# A minibinder for a colicin D immunity protein domain, step by step

The starting design is a 65-residue minibinder that rests three helices and a loop against its target, a colicin D immunity protein domain-containing protein. All structures and binding effects described here are computed, not measured.

Target sequence: MTQGQDQVLSPLTTPDEVDQFLKDYPLAAVFKAGTCHKTMQGFGVLETFLQRYELPVGFIRVVDWRPASNHVAELTGLTHHSPQFILFKDGQAQYEVNNWDITPEALGPVFEQQVPQRSGAAQVDAGDSVEPYRQLMQAYLAGQLSDWAFQDQYVTMFRDDASLRSQREFELLSRLFGDPDAYHGGLHQLGAPQDRGDLKARVQSVLDQLG

Starting design: PPESFRELSKEEQMRIIKDHAAYFERRFPGLFSGLSKYVAGAKTSEEQDKIIEDMADDIEDDLFR

On binder helix 1, His20 and Phe24 meet target Thr35. In the following loop, Phe28 and Leu31 lie against target Phe43, while the backbone hydrogen-bonds to target Arg61. Helix 2 sets Tyr38 against target Asp64. On helix 3, Asp54 and Asp61 form salt bridges with target Arg66 and Lys38, respectively.

Each step changes the binder and is compared with the reference, the best design so far.

## Step 1

Do Tyr23Thr, Gly34Tyr and Tyr38Arg leave binding intact?

Result: No, predicted binding is severely impaired. In the reference, binder Tyr23 and Gly34 only graze target Met40 and Arg61, respectively, and Tyr38 rests on target Asp64. The variant cannot be placed reliably, so its contacts offer no explanation. The starting design remains the reference.

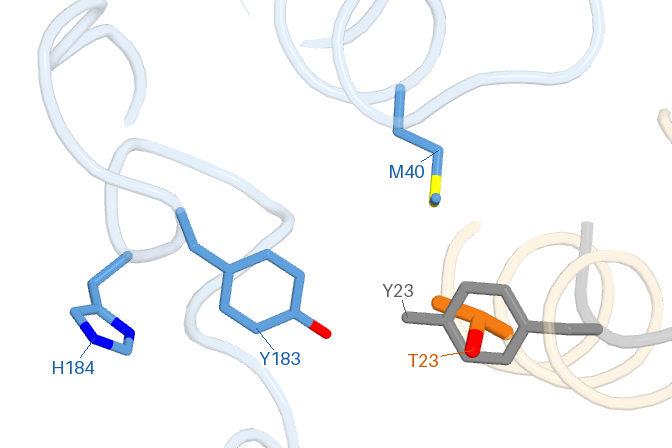
Tyr23Thr near target Met40, Tyr183 and His184, with the old side chain gray, the new one orange and target residues blue. Each close-up shows one of several predicted models, with close polar atoms joined by dashes; the text follows the consensus of the predictions, so the two can differ.

## Step 2

Do Tyr23Trp and Leu31Gln improve binding to the target?

Result: No, they make predicted binding far worse and are dropped. No trustworthy pose emerges. Binder Leu31 normally covers target Phe43 and Phe59, and a polar glutamine probably suits those rings poorly, though the bulky tryptophan may share the blame.

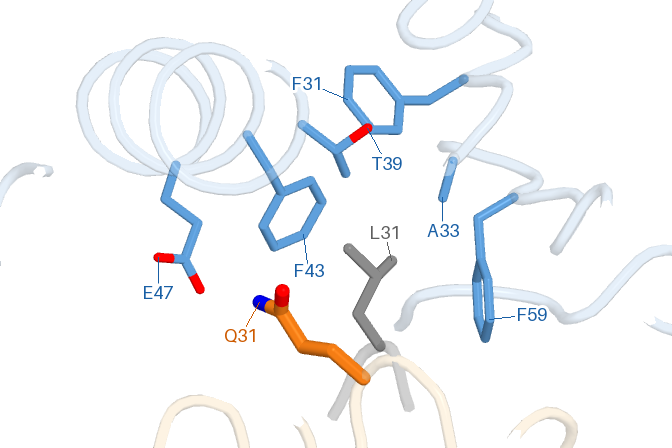
Leu31Gln, laid onto the reference pose, near target Phe31, Phe43 and Phe59.

## Step 3

If Arg27Lys and Gly30Phe were the only differences from the reference, would binding remain the same?

Result: No, it is predicted to increase. Binder Gly30 hardly reaches target Phe59, whereas the new ring lies against both target Leu9 and Phe59. Binder position 27 stays positive and still just brushes target Met40, so added hydrophobic contact is the likelier cause, though it is not tested alone. Both changes enter the reference.

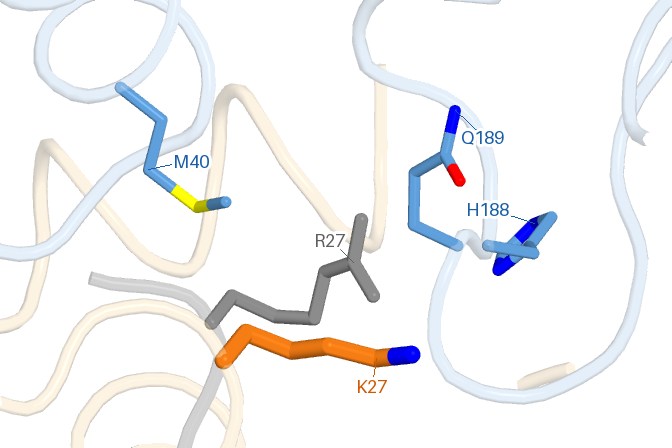
Arg27Lys near target Met40, His188 and Gln189.

## Step 4

Can you say whether the binder attaches better after Asp62Glu and Leu63Lys?

Result: No, it is expected to attach less well. Binder Glu62 retains the aspartate's contacts with target Cys36 and His37, but binder position 63 loses its backbone hydrogen bond to target His188. That loss, or a shift in the pose, may outweigh new contacts from binder Tyr23 and Lys27. Neither change is kept.

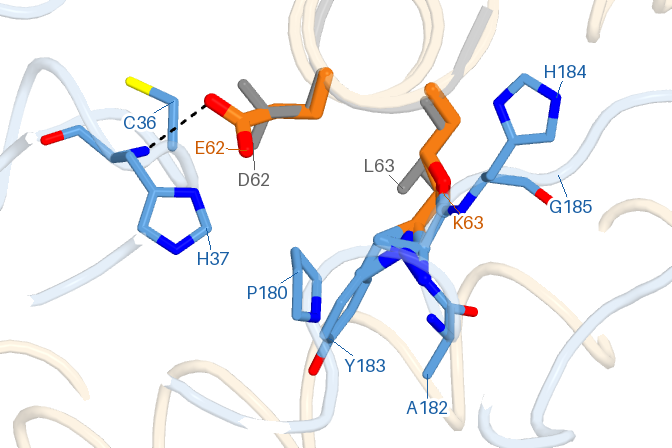
Asp62Glu and Leu63Lys near target Cys36, His37 and Tyr183, with the old binder laid onto the new pose.

## Step 5

Does binding survive His20Tyr, Phe24Asp and Lys50Arg intact?

Result: No, computed binding falls sharply, and no dependable pose is found. In the reference, binder His20 hydrogen-bonds to the backbone of target Thr35, and binder Phe24 covers target Thr35, Cys36, His37 and Met40. Swapping that ring for a charge is plausibly costly, as is disturbing the hydrogen bond. Binder Lys50 has no lasting contact to lose. The reference stands.

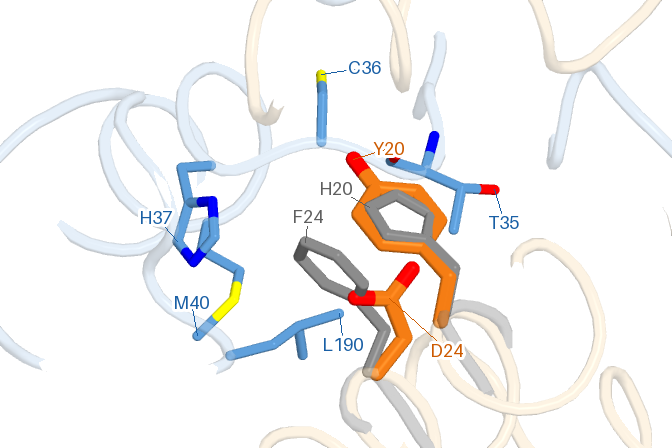
Phe24Asp and His20Tyr, laid onto the reference pose, near target Thr35, Cys36, His37 and Met40.

## Step 6

Do Phe28Met and Leu35Phe improve binding?

Result: Yes, predicted binding improves. Binder Leu35 only skims target Thr35, Arg61, Val63 and Asp64, while the larger phenylalanine settles against them, apparently filling spare room. Binder Met28 keeps the old ring's contacts with target Met40 and Phe43. The pose also shifts, and neither change can take sole credit. Both carry forward.

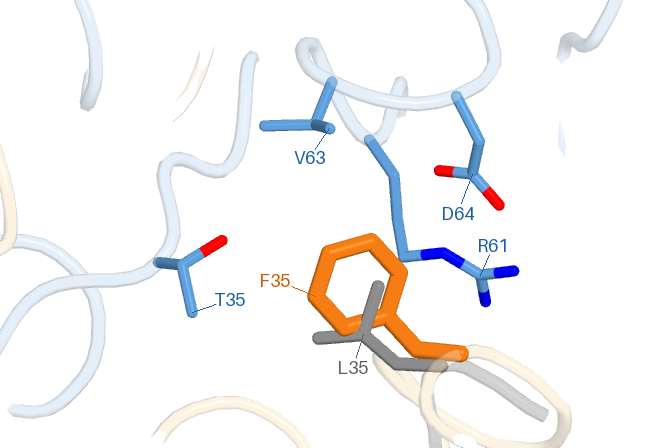
Leu35Phe near target Thr35, Arg61, Val63 and Asp64.

## Step 7

With Tyr38Asn and Met55Tyr as the only differences, would binding stay the same?

Result: No, it is predicted to decrease greatly. The short binder Asn38 nearly loses touch with target Asp64. Binder Tyr55 still meets target Thr35 and Val63, but its rigid bulk may cause the accompanying shift, in which binder Phe32 leaves target Arg61. The pair is discarded.

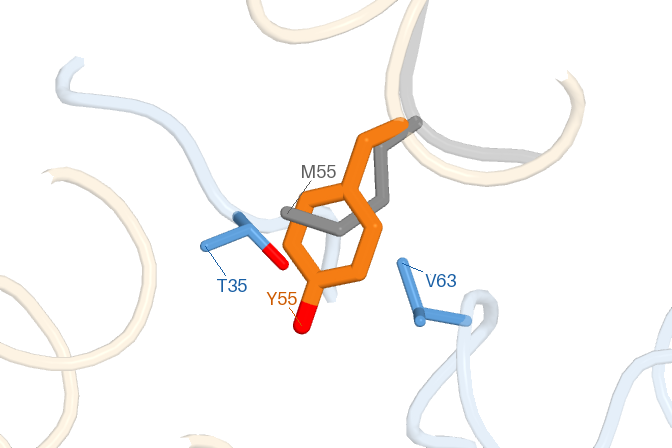
Met55Tyr near target Thr35 and Val63, with the old binder laid onto the new pose.

## Step 8

Would you say the binder attaches better after Tyr23Phe and Phe30Trp?

Result: No, it is modelled to attach about as before. Binder position 23 contacts target Met40 with or without its hydroxyl. Binder Trp30 keeps target Leu9 but gives up a contact with target Met1 acquired in step 6. These aromatic swaps seem tolerated, and the reference is unchanged.

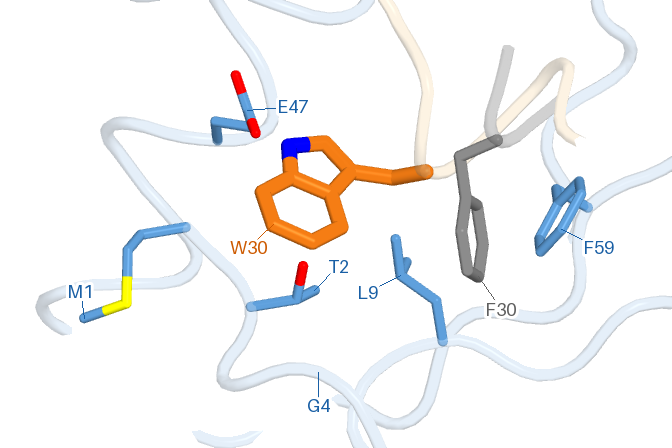
Phe30Trp near target Met1, Leu9 and Phe59.

## Step 9

Do Tyr38Trp and Met55Ile leave binding intact?

Result: Yes, predicted binding is essentially untouched, although the pose shifts. Binder Trp38 reaches target Val63 as well as Asp64, and binder Ile55 still meets target Thr35 and Val63. Unlike step 7, this pair preserves a ring at 38 and a nonaromatic, hydrophobic side chain at 55, which may explain the tolerance. It is not adopted.

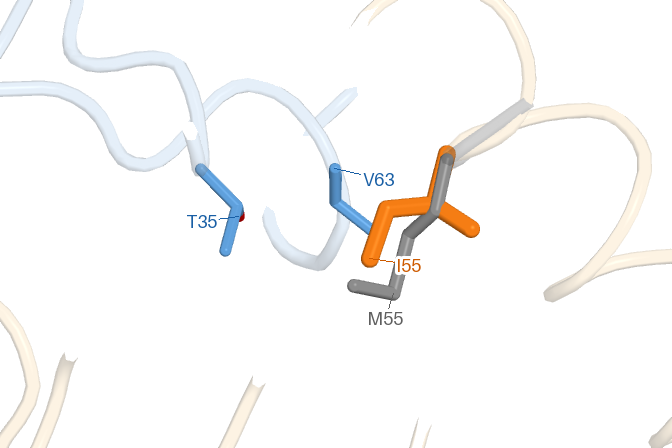
Met55Ile near target Thr35 and Val63, with the old binder laid onto the new pose.

## Step 10

Is binding improved by Phe24Leu and Gly34Ile?

Result: No, computed binding is far worse. Binder Leu24 holds target Thr35 and Met40 but loses Cys36 and His37, suggesting that the ring's breadth matters. Binder Ile34 gains contact with target Arg61, yet replacing a flexible glycine could strain the loop. The pose moves, and both changes are dropped.

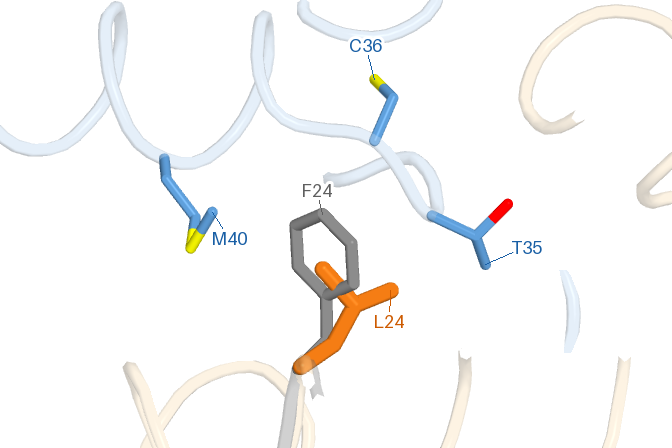
Phe24Leu near target Thr35, Cys36 and Met40, with the old binder laid onto the new pose.

## Step 11

If only Ile17Val, Ile51Leu and Asp54Tyr set a design apart from the reference, would binding be the same?

Result: No, it is expected to increase. Binder Tyr54 trades the salt bridge with target Arg66 for packing against it, while staying on target Val63. A ring can lie favorably along an arginine, which may contribute. However, the pose shifts, binder Leu51 now grazes target Val63, and binder Val17, without a stable contact, could act indirectly. All three changes join the reference.

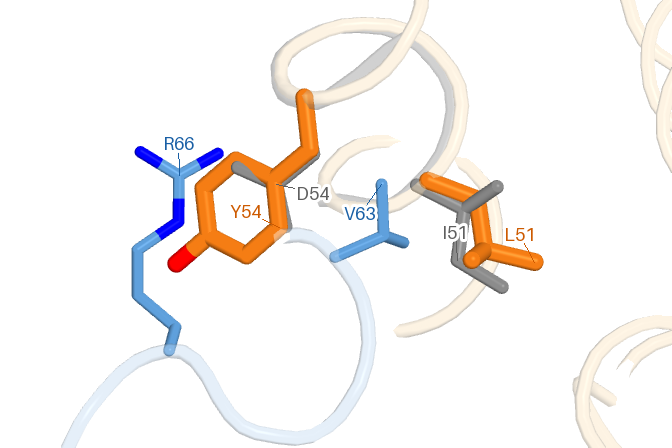
Asp54Tyr and Ile51Leu near target Val63 and Arg66, with the old binder laid onto the new pose.

## Step 12

Can you tell whether the binder attaches better after Leu31Tyr and Asp62Ser?

Result: No, it is predicted to attach less well. Binder Tyr31 keeps the leucine's contacts and adds target Leu9. Binder Ser62, however, scarcely reaches target Cys36 and His37, and the aspartate's hydrogen bonds to that histidine disappear. This loss is a plausible cause, though the tyrosine may also fit poorly. The reference stays.

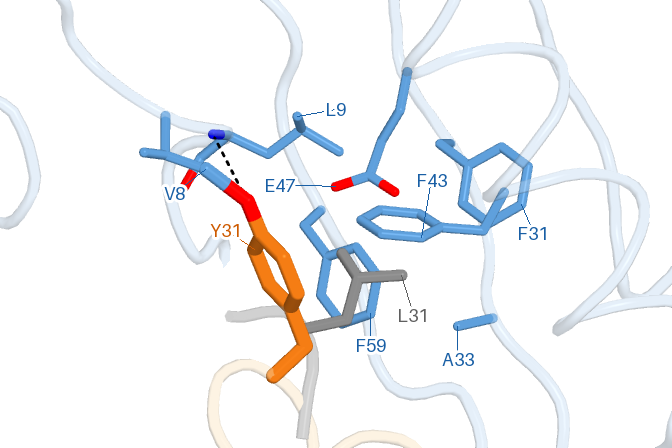
Leu31Tyr near target Leu9, Phe43 and Phe59.

## Step 13

Is binding left intact by Asp19Asn and Asp58Ser?

Result: No, modelled binding is impaired. Binder position 19 has no persistent contact either way. Binder Ser58 keeps the hydrogen bond to the backbone of target Thr35 and adds one to its side chain, but stops packing against it. As the pose shifts, binder Met28 also leaves target Phe43. The lost packing may outweigh the new bond, and the changes are set aside.

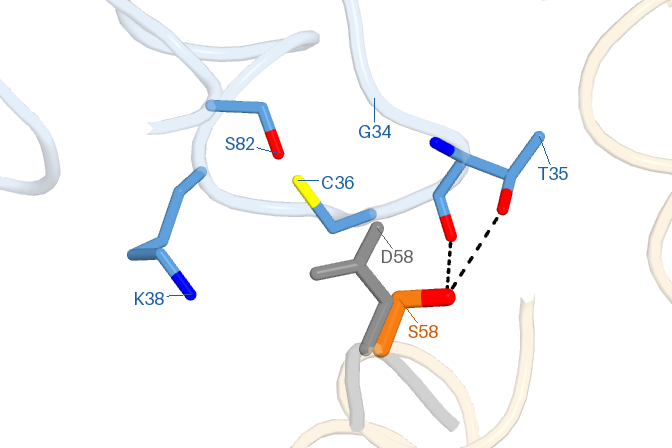
Asp58Ser near target Thr35, Cys36 and Lys38.

## Step 14

Do Phe32Arg and Phe35Met improve binding to the target?

Result: No, they make predicted binding much worse. Both reference rings press on target Thr35 and Arg61. Binder Arg32 finds no steady partner, perhaps repelled by target Arg61, and binder Met35 retains only target Val63. The phenylalanines stay in the reference.

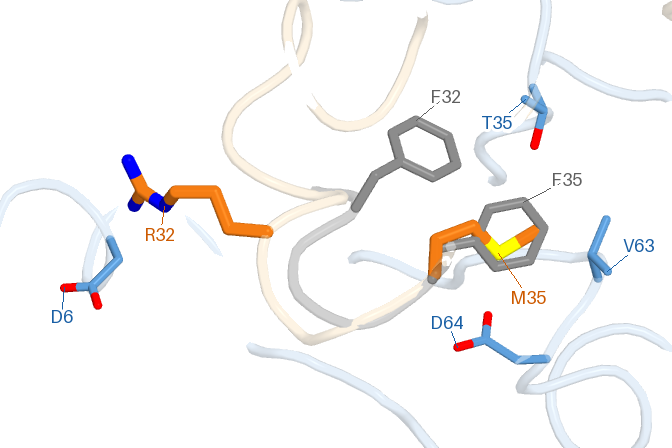
Phe32Arg and Phe35Met near target Thr35, Val63 and Asp64, with the old binder laid onto the new pose.

## Step 15

Would binding remain the same if Phe24Gln and Leu51Met were the only differences?

Result: No, it is computed to decrease. Binder Gln24 hydrogen-bonds to the backbone of target Cys36 but lacks the ring's packing there and on target His37. Binder Met51 meets target Val63 more fully, yet the shifted pose loses contacts with target Phe43 and Phe59 and the salt bridge to target Lys38. The gains apparently fall short, and neither change is kept.

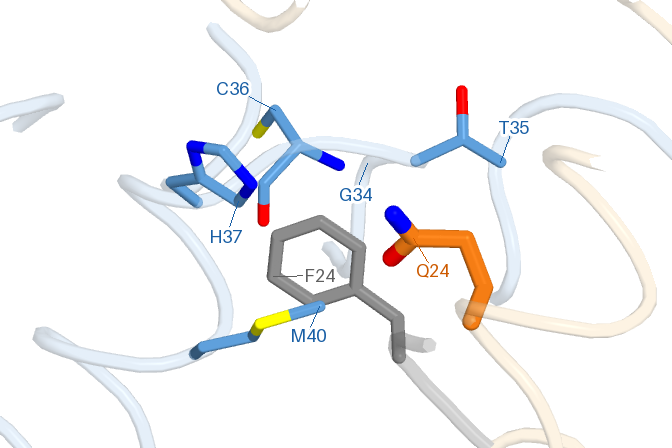
Phe24Gln near target Thr35, Cys36, His37 and Met40.

## What the target wants from a binder

The best design comes from step 11 and carries Ile17Val, Arg27Lys, Phe28Met, Gly30Phe, Leu35Phe, Ile51Leu and Asp54Tyr. It is predicted to bind far better than the start, with a confidently modelled interface.

Final design: PPESFRELSKEEQMRIVKDHAAYFERKMPFLFSGFSKYVAGAKTSEEQDKLIEYMADDIEDDLFR

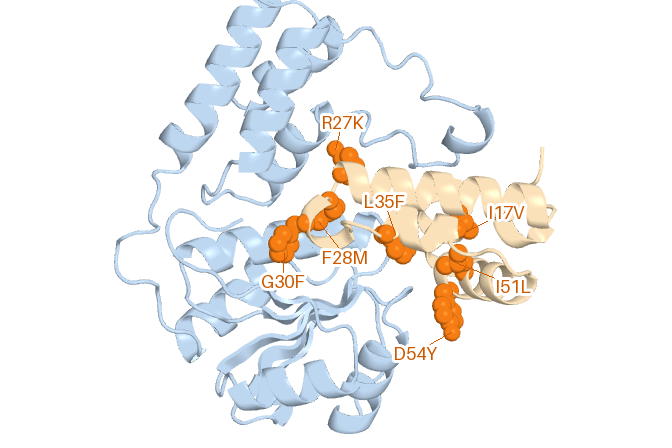
The final complex, with the target pale blue, the binder pale orange and side chains that differ from the start as orange spheres.

Because every step combines changes, preferences at single positions are inferences. The predictions favor aromatic cover around target Thr35, supplied by binder Phe24, Phe32 and Phe35. They also favor a hydrophobic binder loop, with Met28, a ring at 30 and Leu31, over the patch formed by target Leu9, Met40, Phe43 and Phe59. Near target Val63, Asp64 and Arg66, they favor binder rings at 38 and 54, with methionine or isoleucine at 55.

Among polar contacts, the favored design keeps binder His20 and Asp58 on the backbone of target Thr35, binder Asp61 paired with target Lys38, and binder Asp62 hydrogen-bonded to target His37.

The predictions discourage giving up the binder's rings at 24, 32, 35 or 38, placing glutamine at 31, or shortening the aspartates at 58 and 62 to serine. Overall, they favor adding snug hydrophobic contact where the binder only skims the target, while preserving the hydrogen bonds to target Thr35, His37 and Arg61.